An antibody Fv against Arabidopsis MKP1

The surface this antibody covers lies on MKP1, a protein-tyrosine-phosphatase from Arabidopsis thaliana. It spans strands, neighbouring helical residues and the loops around them, with a mixture of oily, polar and charged side chains. Every structure and every change in binding here is computed, and none is measured in a laboratory.

The target sequence: ECSKVADHIYVGGDAVAKDKSILKNNGITHILNCVGFICPEYFKSDFCYRSLWLQDSPSEDITSILYDVFDYFEDVREQSGRIFVHCCQGVSRSTSLVIAYLMWREGQSFDDAFQYVKSARGIADPNMGFACQLLQCQKRVHA

The starting antibody: VH: EVQLVESGGGLVQPGRSLRLSCTASGFTFGDYAMDWVRQAPGKGLEWVAEIRSKAYFYATYYAESVKGRFTISRDDSKSIVYLQMNSLRTEDTALYYCTRERYFIIYFDYWGKGTTVTVSS VL: DIQMTQSPSSVSASVGDRVTITCRASQSIKFQLNWYQQKPGKAPKLLIYKASSLQSGVPSRFSGSGSGTDFTLTISSLQPEDFASYFCQQGYSTPWTFGGGTKVEME

Co-folded model of the target and the binder:
């Protein structure tokens, strides 16, 4: 499923990433592929792709790239674009990046941002390591 | 201040190899993607290769004209990016620039002065 | 691959003139277009990124506009130090490609 989790941000899995009509029907202009080592850029001529190589592992460090991702989400918003953020299932990696963004942009606590994303995408479930990392960086992103 | 200093250029015969180096200073090298861009005499700019930072799994990309012959690599502990150029051709003759890339917004904000590679018999 | 076509290839102008350079992409690149200035014997210098954002330290007489496939660099009042070559570059999709360049020279 393709879930709208913010005004300009949509989340899903590989099944949506392969479906041009779902992407076009949601007005997607940009795609952030969290699993570039697995999933290719299916529609390079239609969408602007950026890729990350994130493992869904508690030991994967997501905090080192967060501000780069935030800047990009803001650039897409300023261009009136819509970005589709995906991993394999749209559960942990992609949702963790969006949760972090809401914490930064809206000043939400991790818990509030997580509940907001989960209300839009019920299967959202960051792995324990990502959740811990976001809790630990909360004060930093709110500064 | 950001500095990029290229070295390793020279005159070589077709079919030979060269290794270019670029030593970086004045910024946290490990946080940036690095690129090589070349300019043949009197010509425009041609992107050659990119290597991303550790956070992006050191992913590499190449221009079609050099794929299979050139290899970009980096040593973050020494703040050096390399370009290994094998099976050189006369059309590889150019001034080779080392550049710093801003990823996801792809632009090249700092450039070295370049190192000249001349491939001729 | 995305081809970038610049025009004109050269322009003769006088100090004080308004100079306009265009860049056309072979497909939509949204706003992912950058402009560089290169003076003889020097490395390129970033002027504008994301079509219209001015790099720090670049004079306000430089401006960029456009989106999609058609982009324009404008120098509102040419200064002696602006005689140089100008290149556009797309950051939309690999391979990153440059336009052929536009040489701005003294009339």
């Amino acid at each position: 499923e393709c879930s709208k989790v913010a005004d300009h941000i949509y989340v899903g899995g590989d099944a949506v990433a392969k479906d041009k009509s779902i992407l076009k029907n949601n007005g997607i202009t940009h795609i952030l592929n969290c699993v570039g080592f697995i999933c290719p850029e299916y529609f390079k001529s239609d969408f602007c792709y950026r890729s990350l190589w994130l493992q869904d592992s508690p030991s994967e460090d997501i905090t080192s790239i967060l501000y780069d991702v935030f800047d990009y989400f803001e650039d897409v918003r300023e261009q009136s674009g819509r970005i589709f953020v995906h991993c394999c299932q749209g559960v942990s990696r992609s949702t963790s990046l969006v949760i972090a963004y809401l914490m930064w942009r809206e000043g939400q606590s991790f818990d509030d941002a997580f509940q907001y994303v989960k209300s839009a995408r019920g299967i959202a479930d960051p792995n324990m390591g990502f959740a811990c990392q976001l809790l630990q960086c909360q004060k930093r992103v709110h500064a | 201040e950001v500095q990029l200093v290229e070295s390793g250029g020279g005159l070589v015969q077709p079919g030979r190899s060269l290794r270019l180096s670029c030593t970086a200073s004045g910024f946290t090298f490990g946080d940036y993607a690095m690129d090589w861009v070349r300019q043949a005499p009197g010509k425009g700019l041609e992107w050659v290769a990119e290597i991303r930072s550790k956070a992006y799994f050191y992913a590499t990309y190449y221009a079609e004209s050099v794929k299979g012959r050139f290899t970009i690599s980096r040593d973050d502990s020494k703040s050096i990016v390399y370009l290994q150029m094998n099976s050189l051709r006369t059309e590889d003759t150019a001034l080779y620039y080392c550049t710093r890339e801003r990823y996801f917004i792809i632009y090249f904000d700092y450039w070295g002065k370049g190192t000249t590679v001349t491939v001729s018999s | 691959d995305i081809q970038m076509t610049q025009s004109p290839s050269s322009v003769s102008a006088s100090v004080g003139d308004r100079v306009t350079i265009t860049c056309r992409a072979s497909q939509s690149i949204k706003f992912q277009l950058n402009w560089y200035q290169q003076k003889p014997g020097k490395a390129p210098k970033l002027l504008i990124y994301k079509a219209s954002s001015l790099q720090s330290g670049v004079p306000s007489r430089f401006s960029g506009s456009g989106s999609g496939t058609d982009f324009t660099l404008t120098i509102s009042s040419l200064q002696p130090e602006d005689f140089a070559s100008y290149f556009c570059q797309q950051g939309y999709s690999t391979p990153w490609t440059f336009g052929g360049g536009t040489k701005v020279e003294m009339e």

Numbering is sequential along each chain, with no antibody scheme. Each mutant is made from the running best and compared with it.

Take light-chain p.Tyr92Ser, in CDR-L3. The starting antibody cannot be placed reliably on MKP1, so the tyrosine's contacts are unknown. Would this be a gain or a loss for binding? A predicted loss. The mutant cannot be placed either, so contacts offer no explanation. We keep the tyrosine.

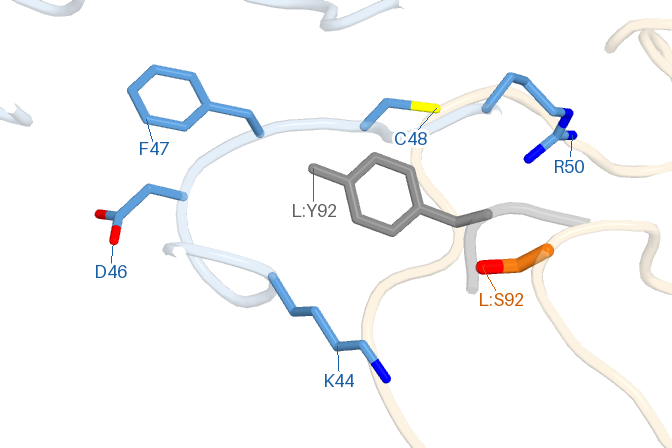
Light-chain p.Tyr92Ser, with the old side chain gray, the new one orange, and target Lys44, Asp46, Phe47, Cys48 and Arg50 blue. Throughout, dashed lines are the polar contacts of just the one model drawn; the discussion ignores those that don't recur across predictions.

Next door, light-chain p.Ser93Tyr puts a large ring in place of a serine whose partners are equally uncertain. Is this mutant worse at binding than the running best? No, they are predicted to be comparable. Its placement remains unsettled, and the serine stays.

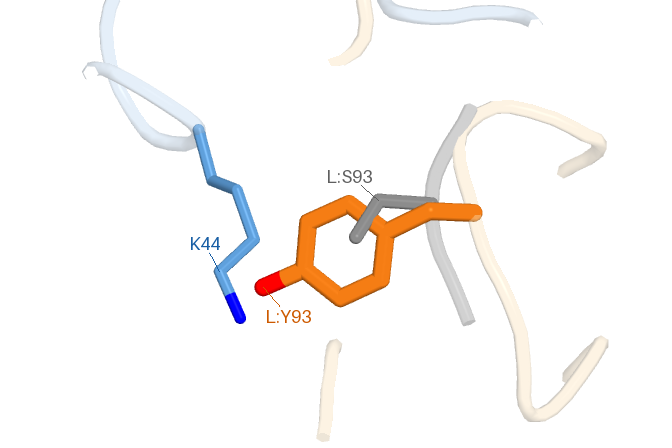
Light-chain p.Ser93Tyr beside target Lys44.

In CDR-L1, light-chain p.Phe31Leu trades a ring with no assignable contacts for a smaller hydrophobic group. Does it strengthen binding? No, computed binding stays about the same. The leucine rests against target Gln79, apparently to little benefit, and is not kept.

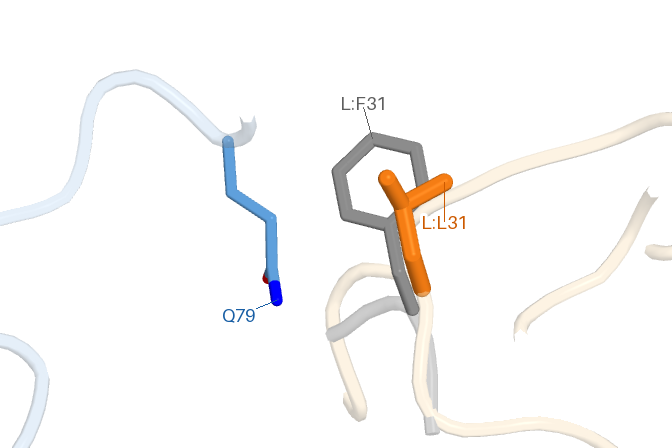
Light-chain p.Phe31Leu beside target Gln79.

Now consider light-chain p.Ser93Asn, which exchanges that unplaced serine's hydroxyl for an amide. Is it likely to gain or lose affinity? It is predicted to gain, by a large margin. The antibody takes a definite position, with the asparagine hydrogen bonding to the backbone of target Lys44, Phe47 and Tyr49. An amide both donates and accepts hydrogen bonds, and this one probably has the reach to fasten the stretch where a target loop becomes a strand. This is our new running best.

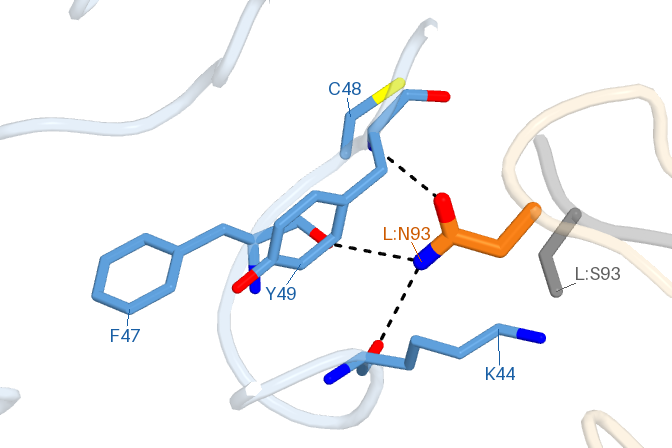
Light-chain p.Ser93Asn with target Lys44, Phe47, Cys48 and Tyr49.

Heavy-chain Phe57, in CDR-H2, lies against target Trp53 and Glu60, while light-chain Lys30, in CDR-L1, only grazes target Thr29 and Gln79. Would heavy-chain p.Phe57Met + light-chain p.Lys30Tyr be a gain or a loss? Neither one, by prediction. The methionine retains only Trp53, and the tyrosine leans on target Thr29, His30 and Gln79. Light-chain Phe31 also meets target Asp75, and light-chain Tyr92 bonds to the Thr29 backbone. Gains and losses may cancel, and we keep neither replacement.

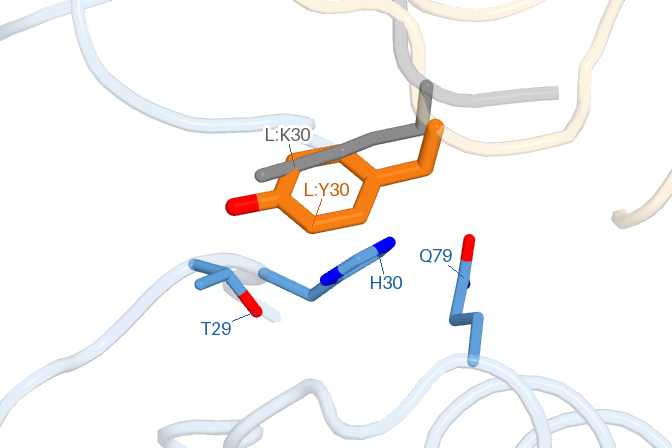
Light-chain p.Lys30Tyr with target Thr29, His30 and Gln79.

Heavy-chain p.Phe57Asn + light-chain p.Asn93Leu changes both the ring on target Trp53 and Glu60 and the amide holding the target backbone. Does this mutant bind worse than the running best? Yes, far worse in the prediction, and it has no dependable placement. Leucine's side chain cannot hydrogen bond, which is a plausible cause, but the heavy-chain replacement may share the blame. Both are dropped.

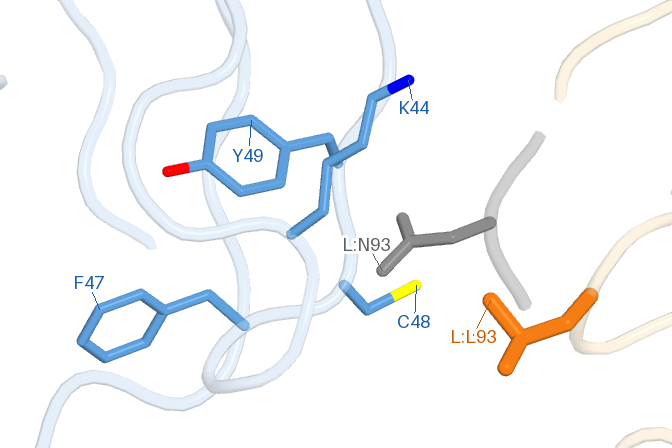
Light-chain p.Asn93Leu with target Lys44, Phe47, Cys48 and Tyr49.

Heavy-chain p.Phe57His + light-chain p.Phe31Asn replaces two phenylalanines, the first on target Trp53 and Glu60, the second on target Gln79. Does the pair strengthen binding? Yes, modelled binding is much stronger. The histidine keeps a ring against Trp53 and adds hydrogen bonds to that residue's backbone and to Glu60, while the asparagine still touches Gln79. Polar groups may suit these partly polar spots, though we cannot divide the credit. Both go into the running best.

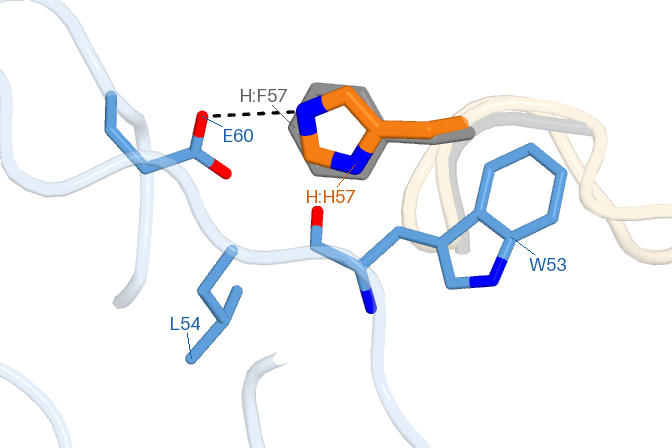
Heavy-chain p.Phe57His with target Trp53, Leu54 and Glu60.

Heavy-chain p.His57Asp puts an acid in place of the histidine bonded to target Trp53 and Glu60. Should we expect affinity to rise or fall? Likely neither; predicted affinity holds. The aspartate touches Trp53 but loses the hydrogen bonds and brings its negative charge near Glu60, while light-chain Asn93 gains packing against target Lys44. These contacts do not readily explain the tolerance, and they caution us against crediting the histidine's bonds for the earlier gain. Histidine stays.

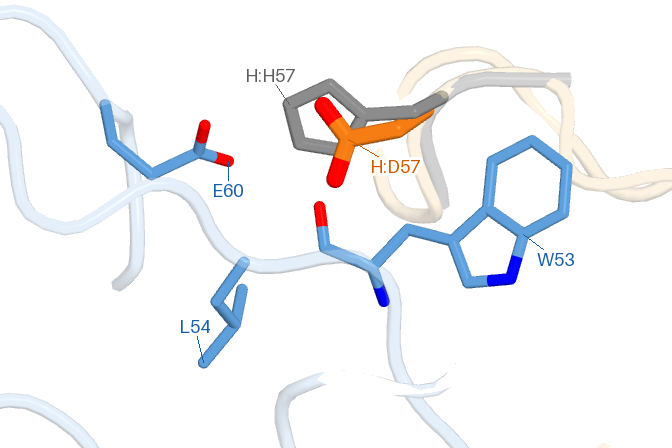
Heavy-chain p.His57Asp with target Trp53, Leu54 and Glu60.

Light-chain p.Lys30Gln puts a neutral amide where lysine brushes target Thr29 and Gln79. A gain or a loss for binding? Neither, as computed. The glutamine hydrogen bonds to target His30 and the Thr29 backbone. Light-chain Tyr92 and Asn93 also add contacts, but heavy-chain His57 loses its bond to target Glu60. New hydrogen bonds need not pay, perhaps because they displace bonds to water. We keep the lysine.

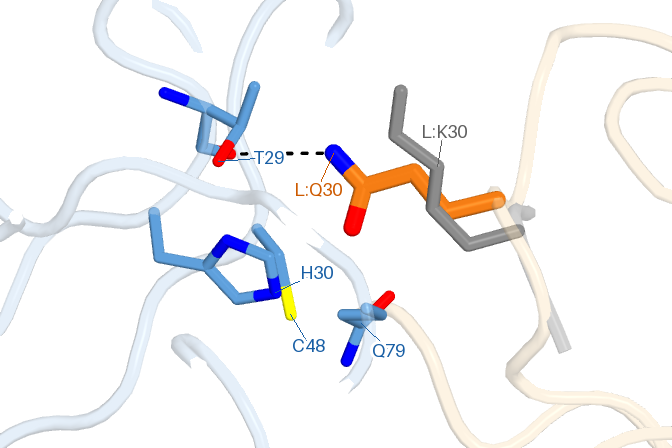
Light-chain p.Lys30Gln with target Thr29, His30, Cys48 and Gln79.

Heavy-chain Tyr56, in CDR-H2, sits against target Leu52, Ile65 and Asp68 and hydrogen bonds to that aspartate. Is the p.Tyr56Leu mutant worse at binding than the running best? Yes, it is predicted to be worse. Leucine reaches only Ile65. Heavy-chain Phe104 also loses target Leu32, although heavy-chain Ile106 picks up target Arg50. Tyrosine probably spans strand and helix with its ring and secures the acid with its hydroxyl, and leucine has neither feature. The tyrosine remains.

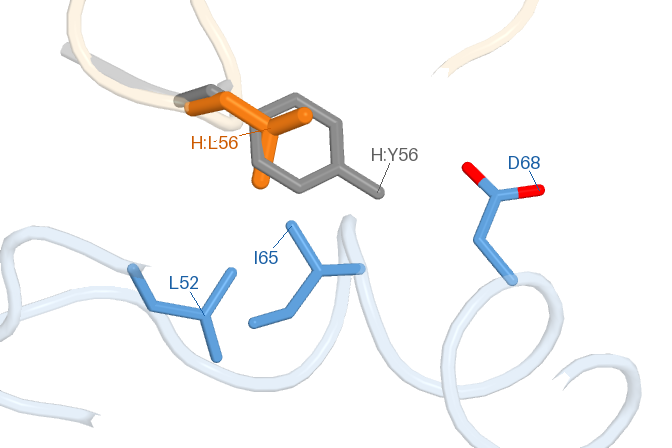
Heavy-chain p.Tyr56Leu with target Leu52, Ile65 and Asp68.

Light-chain p.Lys30Arg preserves the charge of the lysine that skims target Thr29 and Gln79. Is affinity likely to be gained or lost? A gain is predicted. Arginine lies along target Thr29 and His30 and hydrogen bonds to both the backbone and the side chain of Gln79. Neither tyrosine nor glutamine makes those Gln79 bonds, so arginine's length and broad donor group may be what counts. It joins the running best.

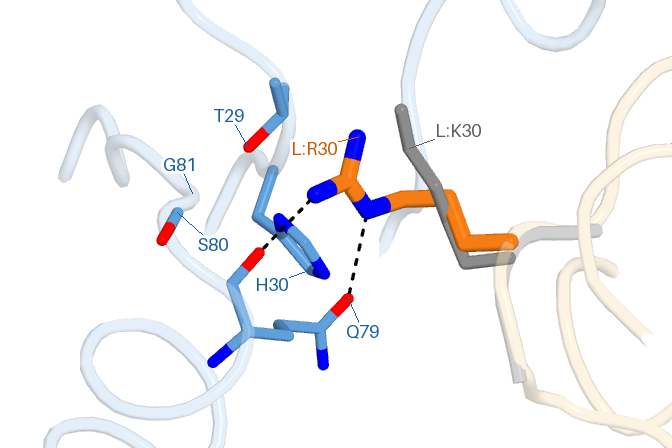
Light-chain p.Lys30Arg with target Thr29, His30, Gln79, Ser80 and Gly81.

Heavy-chain Phe104, in CDR-H3, sits among target Leu32, Arg50, Leu52, Asp68, Val69 and Tyr72, and light-chain Asn93 still bonds to the target backbone. What should heavy-chain p.Phe104Ser + light-chain p.Asn93Val do to affinity? A large loss is predicted, and the antibody no longer settles in a clear position. Serine is probably too small for that largely hydrophobic patch, and valine lacks the amide. Either or both could be responsible, and neither is kept.

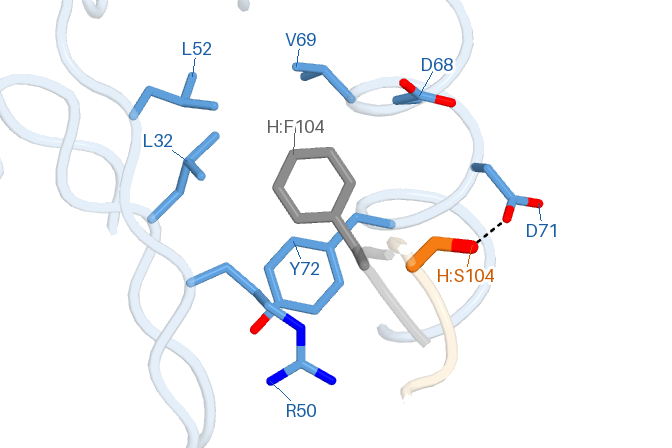
Heavy-chain p.Phe104Ser with target Leu32, Arg50, Leu52, Asp68, Val69, Asp71 and Tyr72.

Light-chain p.Gly91Ala adds a methyl group to a CDR-L3 residue whose backbone hydrogen bonds to target Arg50. Would that be a gain or a loss? Neither one, in the model. The bond survives, presumably because it needs no side chain. Light-chain Gln32 gains a bond to Arg50 and light-chain Asn93 rests on target Lys44, without evident benefit. Glycine stays.

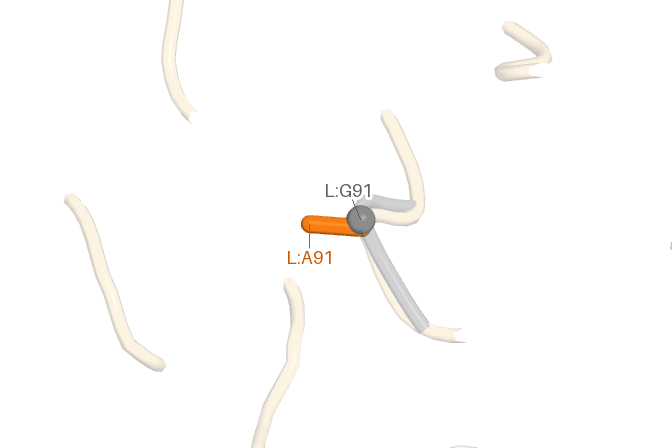
Light-chain p.Gly91Ala, with no target residue near enough to be drawn.

Light-chain p.Asn31Leu puts a hydrophobic group where asparagine now makes only glancing contact with target Gln79. Does this mutant bind worse than the running best? No, the predictions are comparable. Leucine touches Gln79 just as lightly, which may be why the choice matters little. Elsewhere, light-chain Gln27 and Asn93 gain contacts with target Lys44, while heavy-chain Phe104 loses target Leu32 and Leu52. We keep the asparagine.

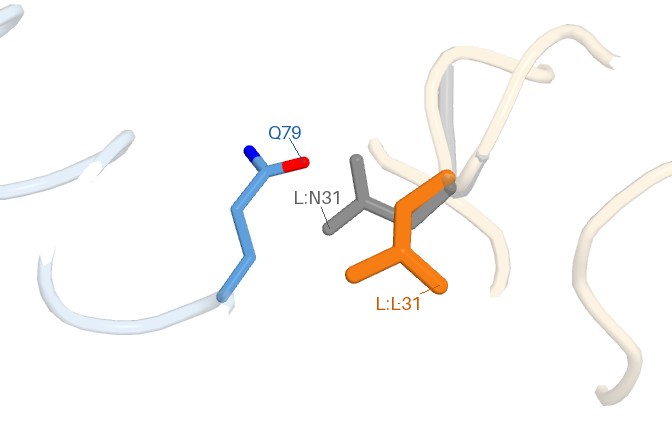
Light-chain p.Asn31Leu beside target Gln79.

The best design overall carries heavy-chain p.Phe57His and light-chain p.Lys30Arg + p.Phe31Asn + p.Ser93Asn. It has a confidently modelled interface and is predicted to bind far better than the start.

Its sequence: VH: EVQLVESGGGLVQPGRSLRLSCTASGFTFGDYAMDWVRQAPGKGLEWVAEIRSKAYHYATYYAESVKGRFTISRDDSKSIVYLQMNSLRTEDTALYYCTRERYFIIYFDYWGKGTTVTVSS VL: DIQMTQSPSSVSASVGDRVTITCRASQSIRNQLNWYQQKPGKAPKLLIYKASSLQSGVPSRFSGSGSGTDFTLTISSLQPEDFASYFCQQGYNTPWTFGGGTKVEME

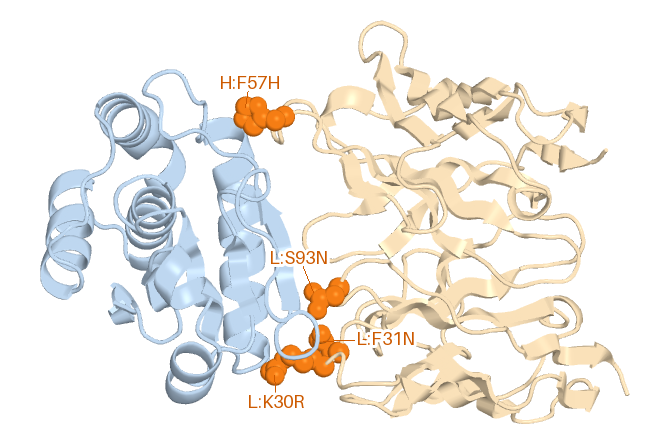
The whole final complex, with MKP1 pale blue, the antibody pale orange and the side chains that differ from the start as orange spheres.

So what does MKP1 want from a binder? The predictions favor hydrogen bonds to its backbone between Lys44 and Trp53, most clearly from an asparagine at light-chain 93, with tyrosine beside it at 92 and the CDR-L3 backbone holding target Arg50. They favor aromatic rings around target Leu52 and the adjacent helix: tyrosine at heavy-chain 56 and, on less direct evidence, phenylalanine at heavy-chain 104. They also favor arginine at light-chain 30, reaching target Gln79, in an interface where light-chain Lys50 forms a salt bridge with target Asp75. Histidine at heavy-chain 57 and asparagine at light-chain 31 help as a pair, though each position tolerates another residue.

The predictions argue against shrinking light-chain Tyr92 to serine or heavy-chain Tyr56 to leucine. Leucine or valine at light-chain 93, asparagine at heavy-chain 57 and serine at heavy-chain 104 also look worth avoiding, with the caution that each appears only alongside a second replacement.